# Mutations in a nanobody designed against UPF0102 protein H8696_03905

The target was the bacterial UPF0102 protein H8696_03905.

Target sequence: MSRMLKDVGDRGEALAAAYLESKGCRILARNFRTKMGELDIVAQEPGNRVVFVEVKTRRGNLYGSGAEAVTAAKQRHLLLAAEVFLSQRKLWDLPMRFDVVEITWRGDEPLIRHIENAFGA

Starting nanobody, numbered sequentially along the chain: QVQLVESGGGLVQSGDSLRLSCTASGRNVRRYTRGWYRQAPGKRRELVADIFVAGNTVYADSVKGRFTISRDNTKDTVYLQMNSLKPEDTAVYYCNALYALTGEDYWGKGTQVTVSS

Predicted structure:
Amino acid sequence: MSRMLKDVGDRGEALAAAYLESKGCRILARNFRTKMGELDIVAQEPGNRVVFVEVKTRRGNLYGSGAEAVTAAKQRHLLLAAEVFLSQRKLWDLPMRFDVVEITWRGDEPLIRHIENAFGA
Amino acid sequence: QVQLVESGGGLVQSGDSLRLSCTASGRNVRRYTRGWYRQAPGKRRELVADIFVAGNTVYADSVKGRFTISRDNTKDTVYLQMNSLKPEDTAVYYCNALYALTGEDYWGKGTQVTVSS
């Protein structure tokens, strides 16, 4: 059972990565872990912007958006992890953005919702 | 080593504005995440605002829309513009510099902000 739940999550992340590639992004990293936090997907747009992507998987008809409820503490951890990534790769001078890719499963049929600039204004 | 010096604290009335400054000295301070924390009597130190190396900002819910953090890399200085001050904003305000890659951080000695009703 835990293997099946991990397989569902792995399917969602793999789908999000493929979706981002279909939009012309290059995947720079997946599951990048630091002491400050973890980044699901790090991608780069054709224009060199680095996009940090949180992948969310959900079922059916849930109320509320995938952009809802990212707390200040969660945002801080994601931003610190991003700074670690940018420091290690020396990409500090590039523009960056945080996105959410929400995968909603109806059986084996995924619905993708891509929310750009998910952390505020 | 990084040293941080806060200034701009004081006594103001409810509804007033105040601007805090934090000047950093030391090697390569531009690579540090900078922030403001506060501690009221009998309470734990809490995050007020961060400004990240790339310029992104994070605010505590209690100050969002009233406070603005900004950064001037030519002076190695971070500002906290505090508008519409309330008595509950009364605290010692500390600036912070954090190097995310290593987790190393530095703190100022703090500046008092007192908001009278």
């Amino acid at each position: 059972m835990s293997r099946m739940l991990k397989d569902v999550g792995d399917r969602g992340e793999a789908l999000a990565a493929a979706y981002l590639e279909s939009k012309g992004c290059r995947i720079l990293a997946r599951n990048f872990r630091t002491k400050m936090g973890e980044l699901d997907i790090v991608a780069q747009e054709p224009g060199n912007r680095v996009v940090f992507v949180e992948v969310k998987t959900r079922r059916g008809n849930l109320y509320g958006s995938g952009a809802e409820a990212v707390t200040a503490a969660k945002q801080r951890h994601l931003l610190l992890a991003a700074e670690v990534f940018l420091s290690q790769r020396k990409l500090w001078d590039l523009p960056m953005r945080f996105d959410v890719v929400e995968i909603t499963w109806r059986g084996d049929e995924p619905l993708i919702r891509h929310i750009e600039n998910a952390f505020g204004a | 080593q990084v040293q941080l010096v806060e200034s701009g604290g004081g006594l103001v009335q409810s509804g007033d504005s105040l601007r805090l400054s934090c000047t950093a000295s030391g090697r390569n301070v531009r690579r540090y995440t900078r922030g403001w924390y506060r501690q009221a009597p009998g309470k734990r130190r809490e995050l007020v605002a961060d400004i990240f190396v790339a310029g992104n900002t994070v605010y505590a819910d209690s100050v969002k829309g009233r406070f603005t953090i900004s950064r001037d890399n030519t002076k190695d200085t971070v500002y906290l513009q505090m508008n519409s001050l309330k008595p509950e904003d009364t605290a010692v305000y500390y600036c912070n510099a954090l190097y995310a890659l290593t987790g190393e951080d530095y703190w100022g000695k703090g500046t008092q902000v007192t908001v009278s009703s």

All structures and binding outcomes are computational predictions rather than measurements.

## A100V

A100V left predicted binding essentially unchanged. In the nanobody's CDR3, Ala100 had only grazed the target's Met36, Leu80, Glu83 and Val84. Valine packed against Met36, Glu83 and Val84, but CDR2 lost contacts with the target's Arg76 and Met96, which may have offset the gain. The starting nanobody remained the working design.

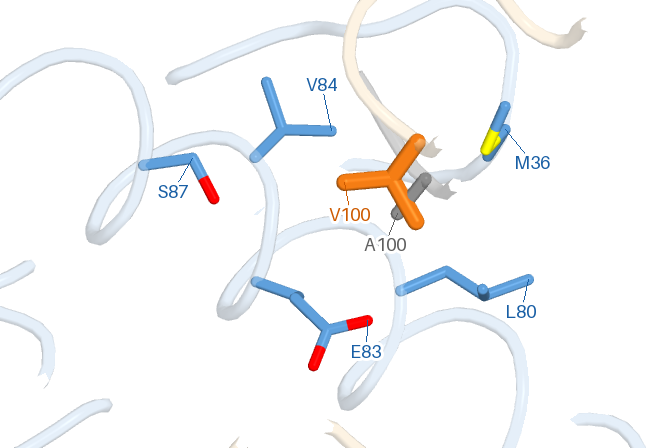
A100V beside Met36, Leu80, Glu83, Val84 and Ser87, with the old side chain in gray, the new one in orange and target residues in blue. These views use one predicted model apiece and draw its polar contacts as dashes; the description keeps to bonds found in a majority of the models.

## F52W and V58S

Together, F52W and V58S were predicted to destabilize the complex severely. In CDR2, Phe52 had rested on the target's helical residues Arg76, Leu79, Leu80 and Glu83, while Val58 lay near Ala72, Arg76 and Leu79. The variant could not be placed reliably on the target. Tryptophan may have been too bulky, but its effect could not be separated from that of serine. Neither was kept.

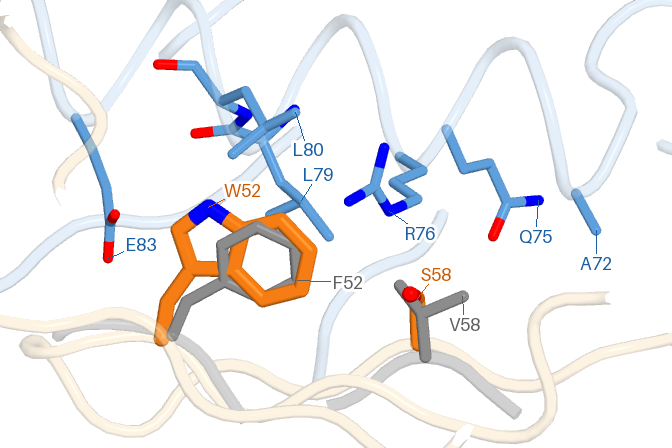
F52W and V58S with target residues Ala72, Gln75, Arg76, Leu79, Leu80 and Glu83.

## G103L

G103L made little difference to the modelled interaction. Gly103 in CDR3 had just reached the target's Met36, whereas leucine packed on both Lys35 and Met36. Covering this loop apparently added little, and glycine was retained.

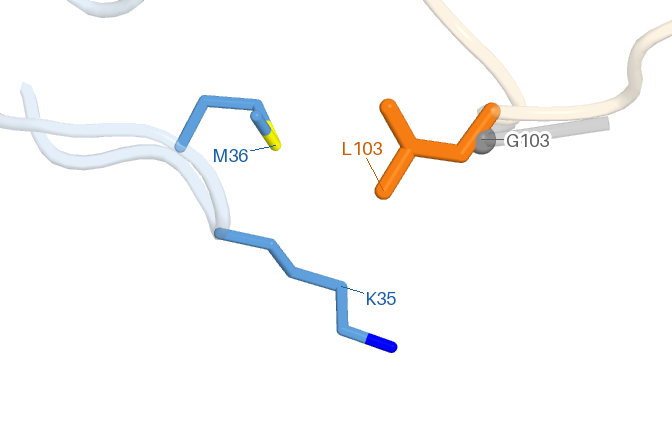
G103L next to the target's Lys35 and Met36.

## A54M

A54M produced a better predicted binder. Ala54 in CDR2 had packed only on the target's Met96. Methionine kept that contact and extended to Leu79, Ala82, Glu83 and Leu86, while the nanobody's Thr33 gained packing on Leu80. The long, flexible side chain probably filled a largely hydrophobic space between the target's helix and strand. This variant became the working design.

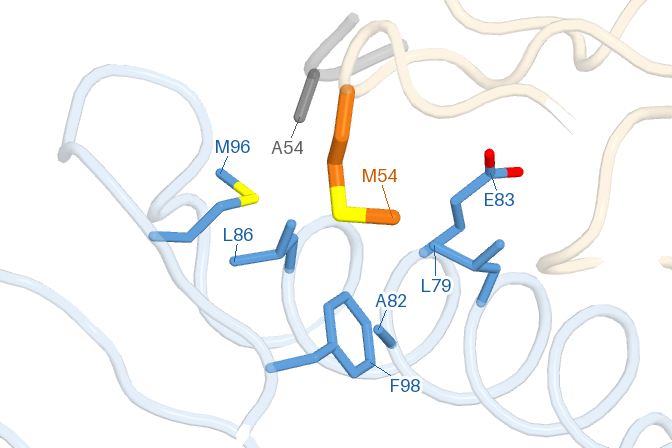
A54M among the target's Leu79, Ala82, Glu83, Leu86, Met96 and Phe98.

## M54I and N56F

With M54I and N56F, predicted binding stayed about level. Isoleucine kept the target's Leu79 and Met96, gave up packing on Ala82, Glu83 and Leu86, and gained Trp92 and a backbone hydrogen bond to Glu83. Nearby in CDR2, Asn56 had contacted Leu79, and phenylalanine also reached Phe98 and Gly120. Gains and losses may have balanced, and the pair was set aside.

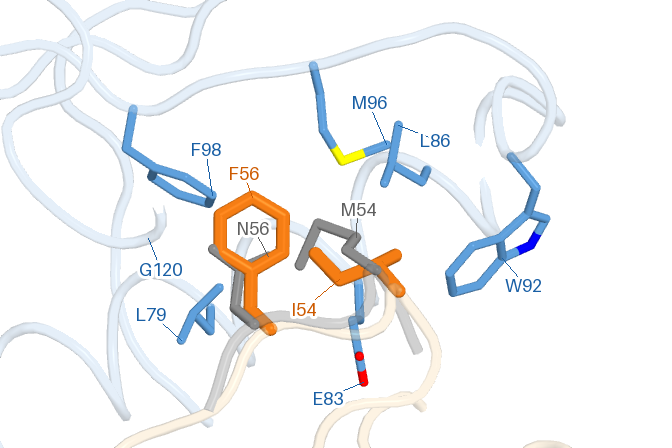
M54I and N56F with target residues Leu79, Glu83, Leu86, Trp92, Met96, Phe98 and Gly120.

## F52S and A100H

The variant carrying F52S and A100H was a far poorer predicted binder, with no dependable binding geometry. Serine removed the ring that had covered the target's Arg76, Leu79, Leu80 and Glu83, while histidine added bulk near Met36 and Val84. Either change could have been responsible, and both were discarded.

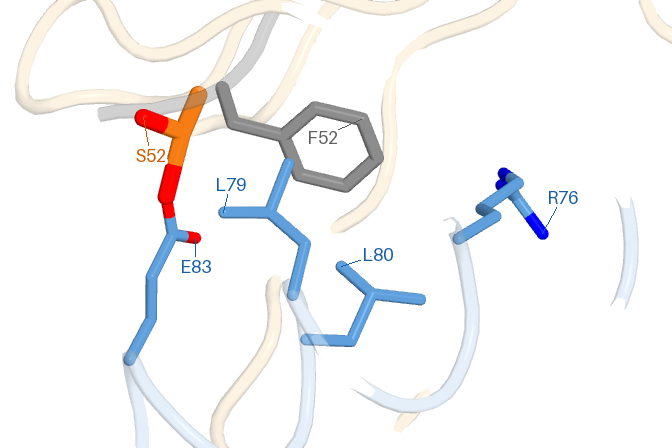
F52S facing the target's Arg76, Leu79, Leu80 and Glu83.

## T33V

T33V had no appreciable effect on predicted binding. Thr33 in CDR1 had packed on the target's Leu80 and hydrogen-bonded to Glu83. Valine, similar in shape but lacking the hydroxyl, simply packed on Glu83. The nanobody's Met54 gained a backbone hydrogen bond to Glu83, possibly in compensation, while CDR3 lost contacts with Leu80 and Ser87. The threonine hydroxyl seemed dispensable, although Thr33 stayed.

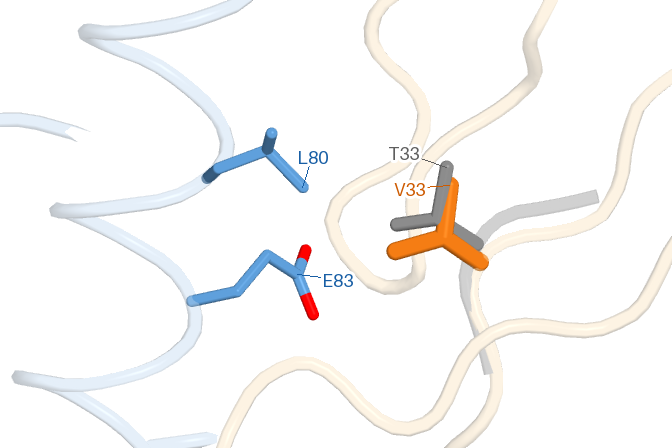
T33V beside the target's Leu80 and Glu83.

## N56F and Y99R

Combining N56F with Y99R left the modelled interaction about as strong as before. Phenylalanine added the target's Met96, Phe98 and Gly120 to the Leu79 contact made by asparagine. At CDR3 position 99, neither tyrosine nor arginine engaged the target consistently. The pair was not adopted.

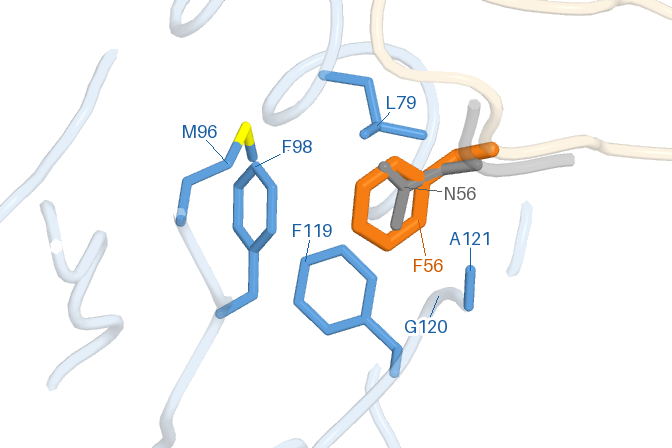
N56F with target residues Leu79, Met96, Phe98, Phe119, Gly120 and Ala121.

## N56F

N56F alone was also neutral for predicted binding. The ring again lay on the target's Leu79, Met96, Phe98 and Gly120, and the contacts did not explain why this broader packing brought no benefit. The result suggested that Y99R had not been masking a gain. Asn56 was retained.

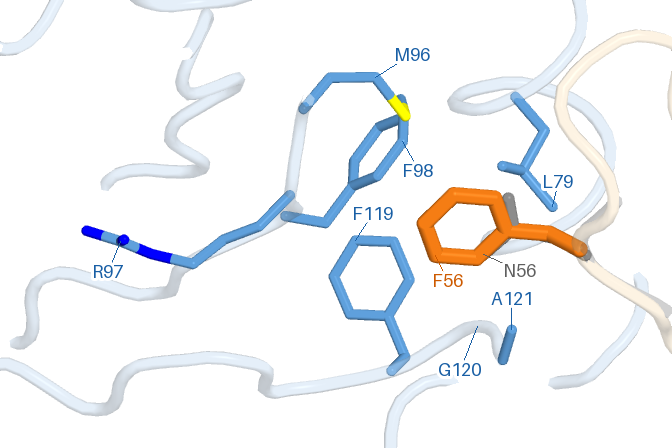
N56F near the target's Leu79, Met96, Arg97, Phe98, Phe119, Gly120 and Ala121.

## D50R

D50R weakened the modelled interaction drastically. Asp50 in CDR2 had formed a salt bridge with the target's Arg76, whereas arginine found no stable partner. The hydrogen bond from framework Tyr37 to Arg76 also disappeared, as did Thr33's contacts with Leu80 and Glu83. Placing a long, positive side chain opposite another probably disrupted the surrounding polar network. The mutation was rejected.

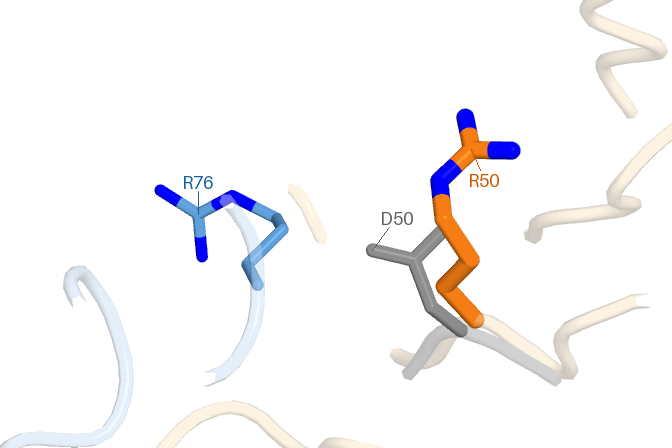
D50R opposite the target's Arg76.

## M54S

M54S reduced predicted binding. Serine kept only the target's Met96, losing methionine's contacts with Leu79, Ala82, Glu83 and Leu86. Like the original alanine, it was apparently too short to fill the space, and its hydroxyl was ill suited to the nonpolar surroundings. Met54 remained.

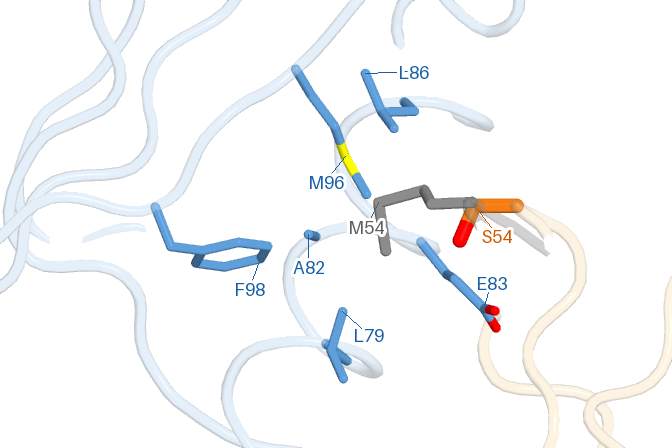
M54S among the target's Leu79, Ala82, Glu83, Leu86, Met96 and Phe98.

## F52V

F52V was predicted to destabilize the complex. Valine still packed on the target's Leu79 and Glu83 but no longer reached Arg76 or Leu80. The nanobody's Arg31 also lost Trp92, and Met54 lost Ala82. New contacts from Asn56 to the Gly120 backbone and from Leu101 to Val84 did not make up the difference. Phenylalanine was kept, its broad ring seemingly better able to span the helix face.

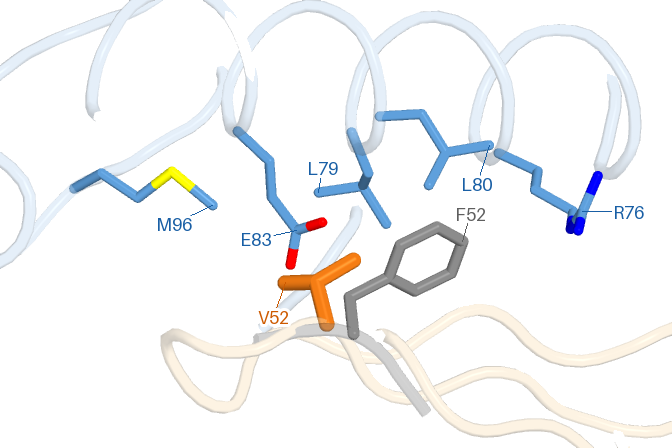
F52V with target residues Arg76, Leu79, Leu80, Glu83 and Met96.

## G103A

Predicted binding was much the same with G103A. Alanine only brushed the target's Lys35 and Met36, little more than glycine had done. Together with the leucine variant, this suggested a tolerant position that contributed little. The working design did not change.

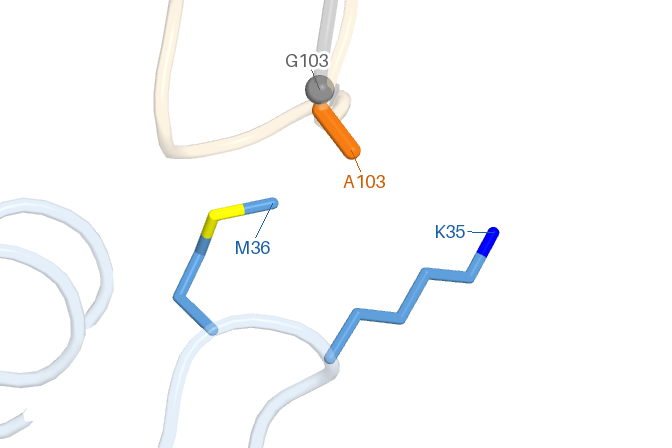
G103A next to the target's Lys35 and Met36.

## A100M

A100M sharply reduced predicted binding. Where alanine had made only light contact, methionine packed on the target's Glu83, Val84 and Trp92. Elsewhere, Met54 lost Ala82 but gained a backbone hydrogen bond to Glu83, and Leu101 exchanged Gln88 for Val84. These shifts did not readily explain so large a loss. Since valine had been tolerated, the longer side chain may have strained the fit. Alanine was retained.

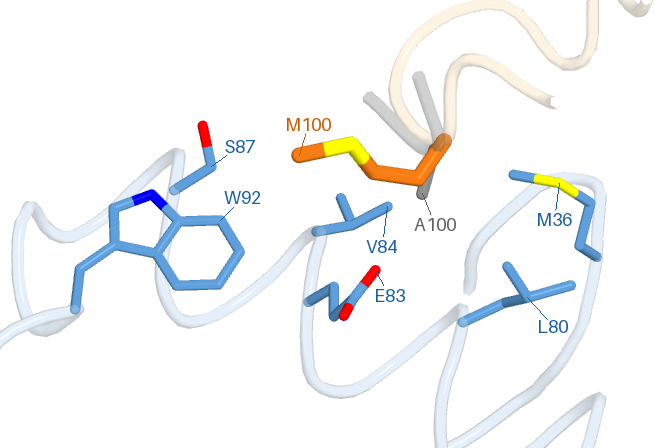
A100M with target residues Met36, Leu80, Glu83, Val84, Ser87 and Trp92.

## V29L and L101V

V29L and L101V together were predicted to stabilize the complex. Position 29 in CDR1 made no persistent target contact as either residue. In CDR3, Leu101 had packed on the target's Ser87 and Gln88, whereas valine only skimmed Val84 and Ser87. The contacts therefore offered no clear explanation. The smaller side chain may have eased the fit, or Leu29 may have supported CDR1, but neither mutation was tested alone. Both entered the working design.

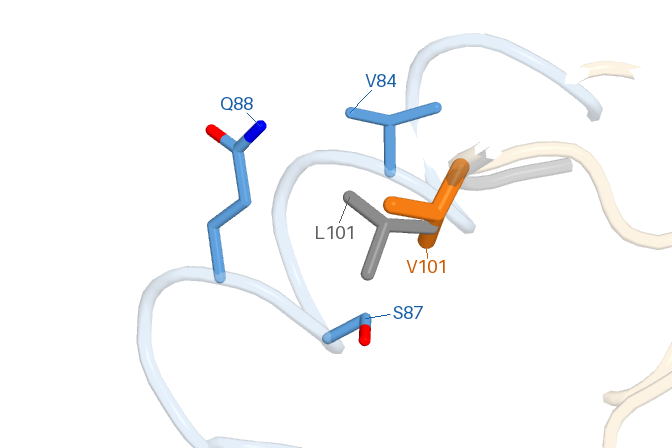
L101V beside the target's Val84, Ser87 and Gln88.

## R30S and M54I

The modelled interaction became weaker with R30S and M54I. Neither residue at CDR1 position 30 held a contact with the target. Met54 had packed on the target's Leu79, Glu83, Leu86, Trp92 and Met96, of which isoleucine kept only Leu79 and Met96. Its shorter reach may have mattered, but M54I had been tolerated alongside N56F, and an indirect effect of R30S could not be excluded. Neither was carried forward.

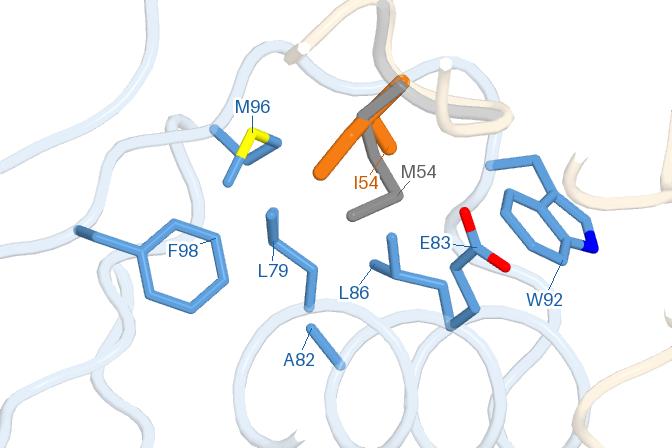
M54I among the target's Leu79, Ala82, Glu83, Leu86, Trp92, Met96 and Phe98.

## The resulting design

The best design carried V29L, A54M and L101V. It was a far better predicted binder than the starting nanobody, and its interface was modelled with confidence.

Final sequence: QVQLVESGGGLVQSGDSLRLSCTASGRNLRRYTRGWYRQAPGKRRELVADIFVMGNTVYADSVKGRFTISRDNTKDTVYLQMNSLKPEDTAVYYCNALYAVTGEDYWGKGTQVTVSS

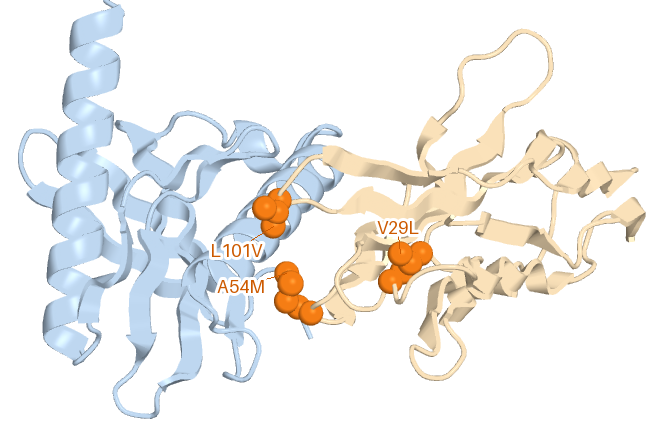
The final complex, with the target in pale blue, the nanobody in pale orange and side chains that differ from the start as orange spheres.

## What the predictions favored

The interface centered on the target's helix face bearing Arg76, Leu79, Leu80 and Glu83, with CDR2 supplying the key side chains. The predictions favored aspartate at nanobody position 50 to pair with Arg76, supported by Tyr37, and phenylalanine at 52 to lie across the helix. At 54 they favored a long, flexible hydrophobic residue, with methionine reaching from Leu79 and Leu86 to Trp92 and Met96.

Around this core, the nanobody's Thr33 and the backbone of Val53 hydrogen-bonded to Glu83, although valine served equally well at 33. Arg31 packed on Trp92, Val58 on Ala72, and Leu98 and Ala100 on Leu80. Position 100 suited a compact side chain, and Val101 was favored in combination with Leu29.

The predictions argued against a positive charge at 50, a small side chain at 52 or 54, and a long one at 100. Added packing at 56 or 103 brought no predicted gain, so greater contact alone was a poor guide to a better design.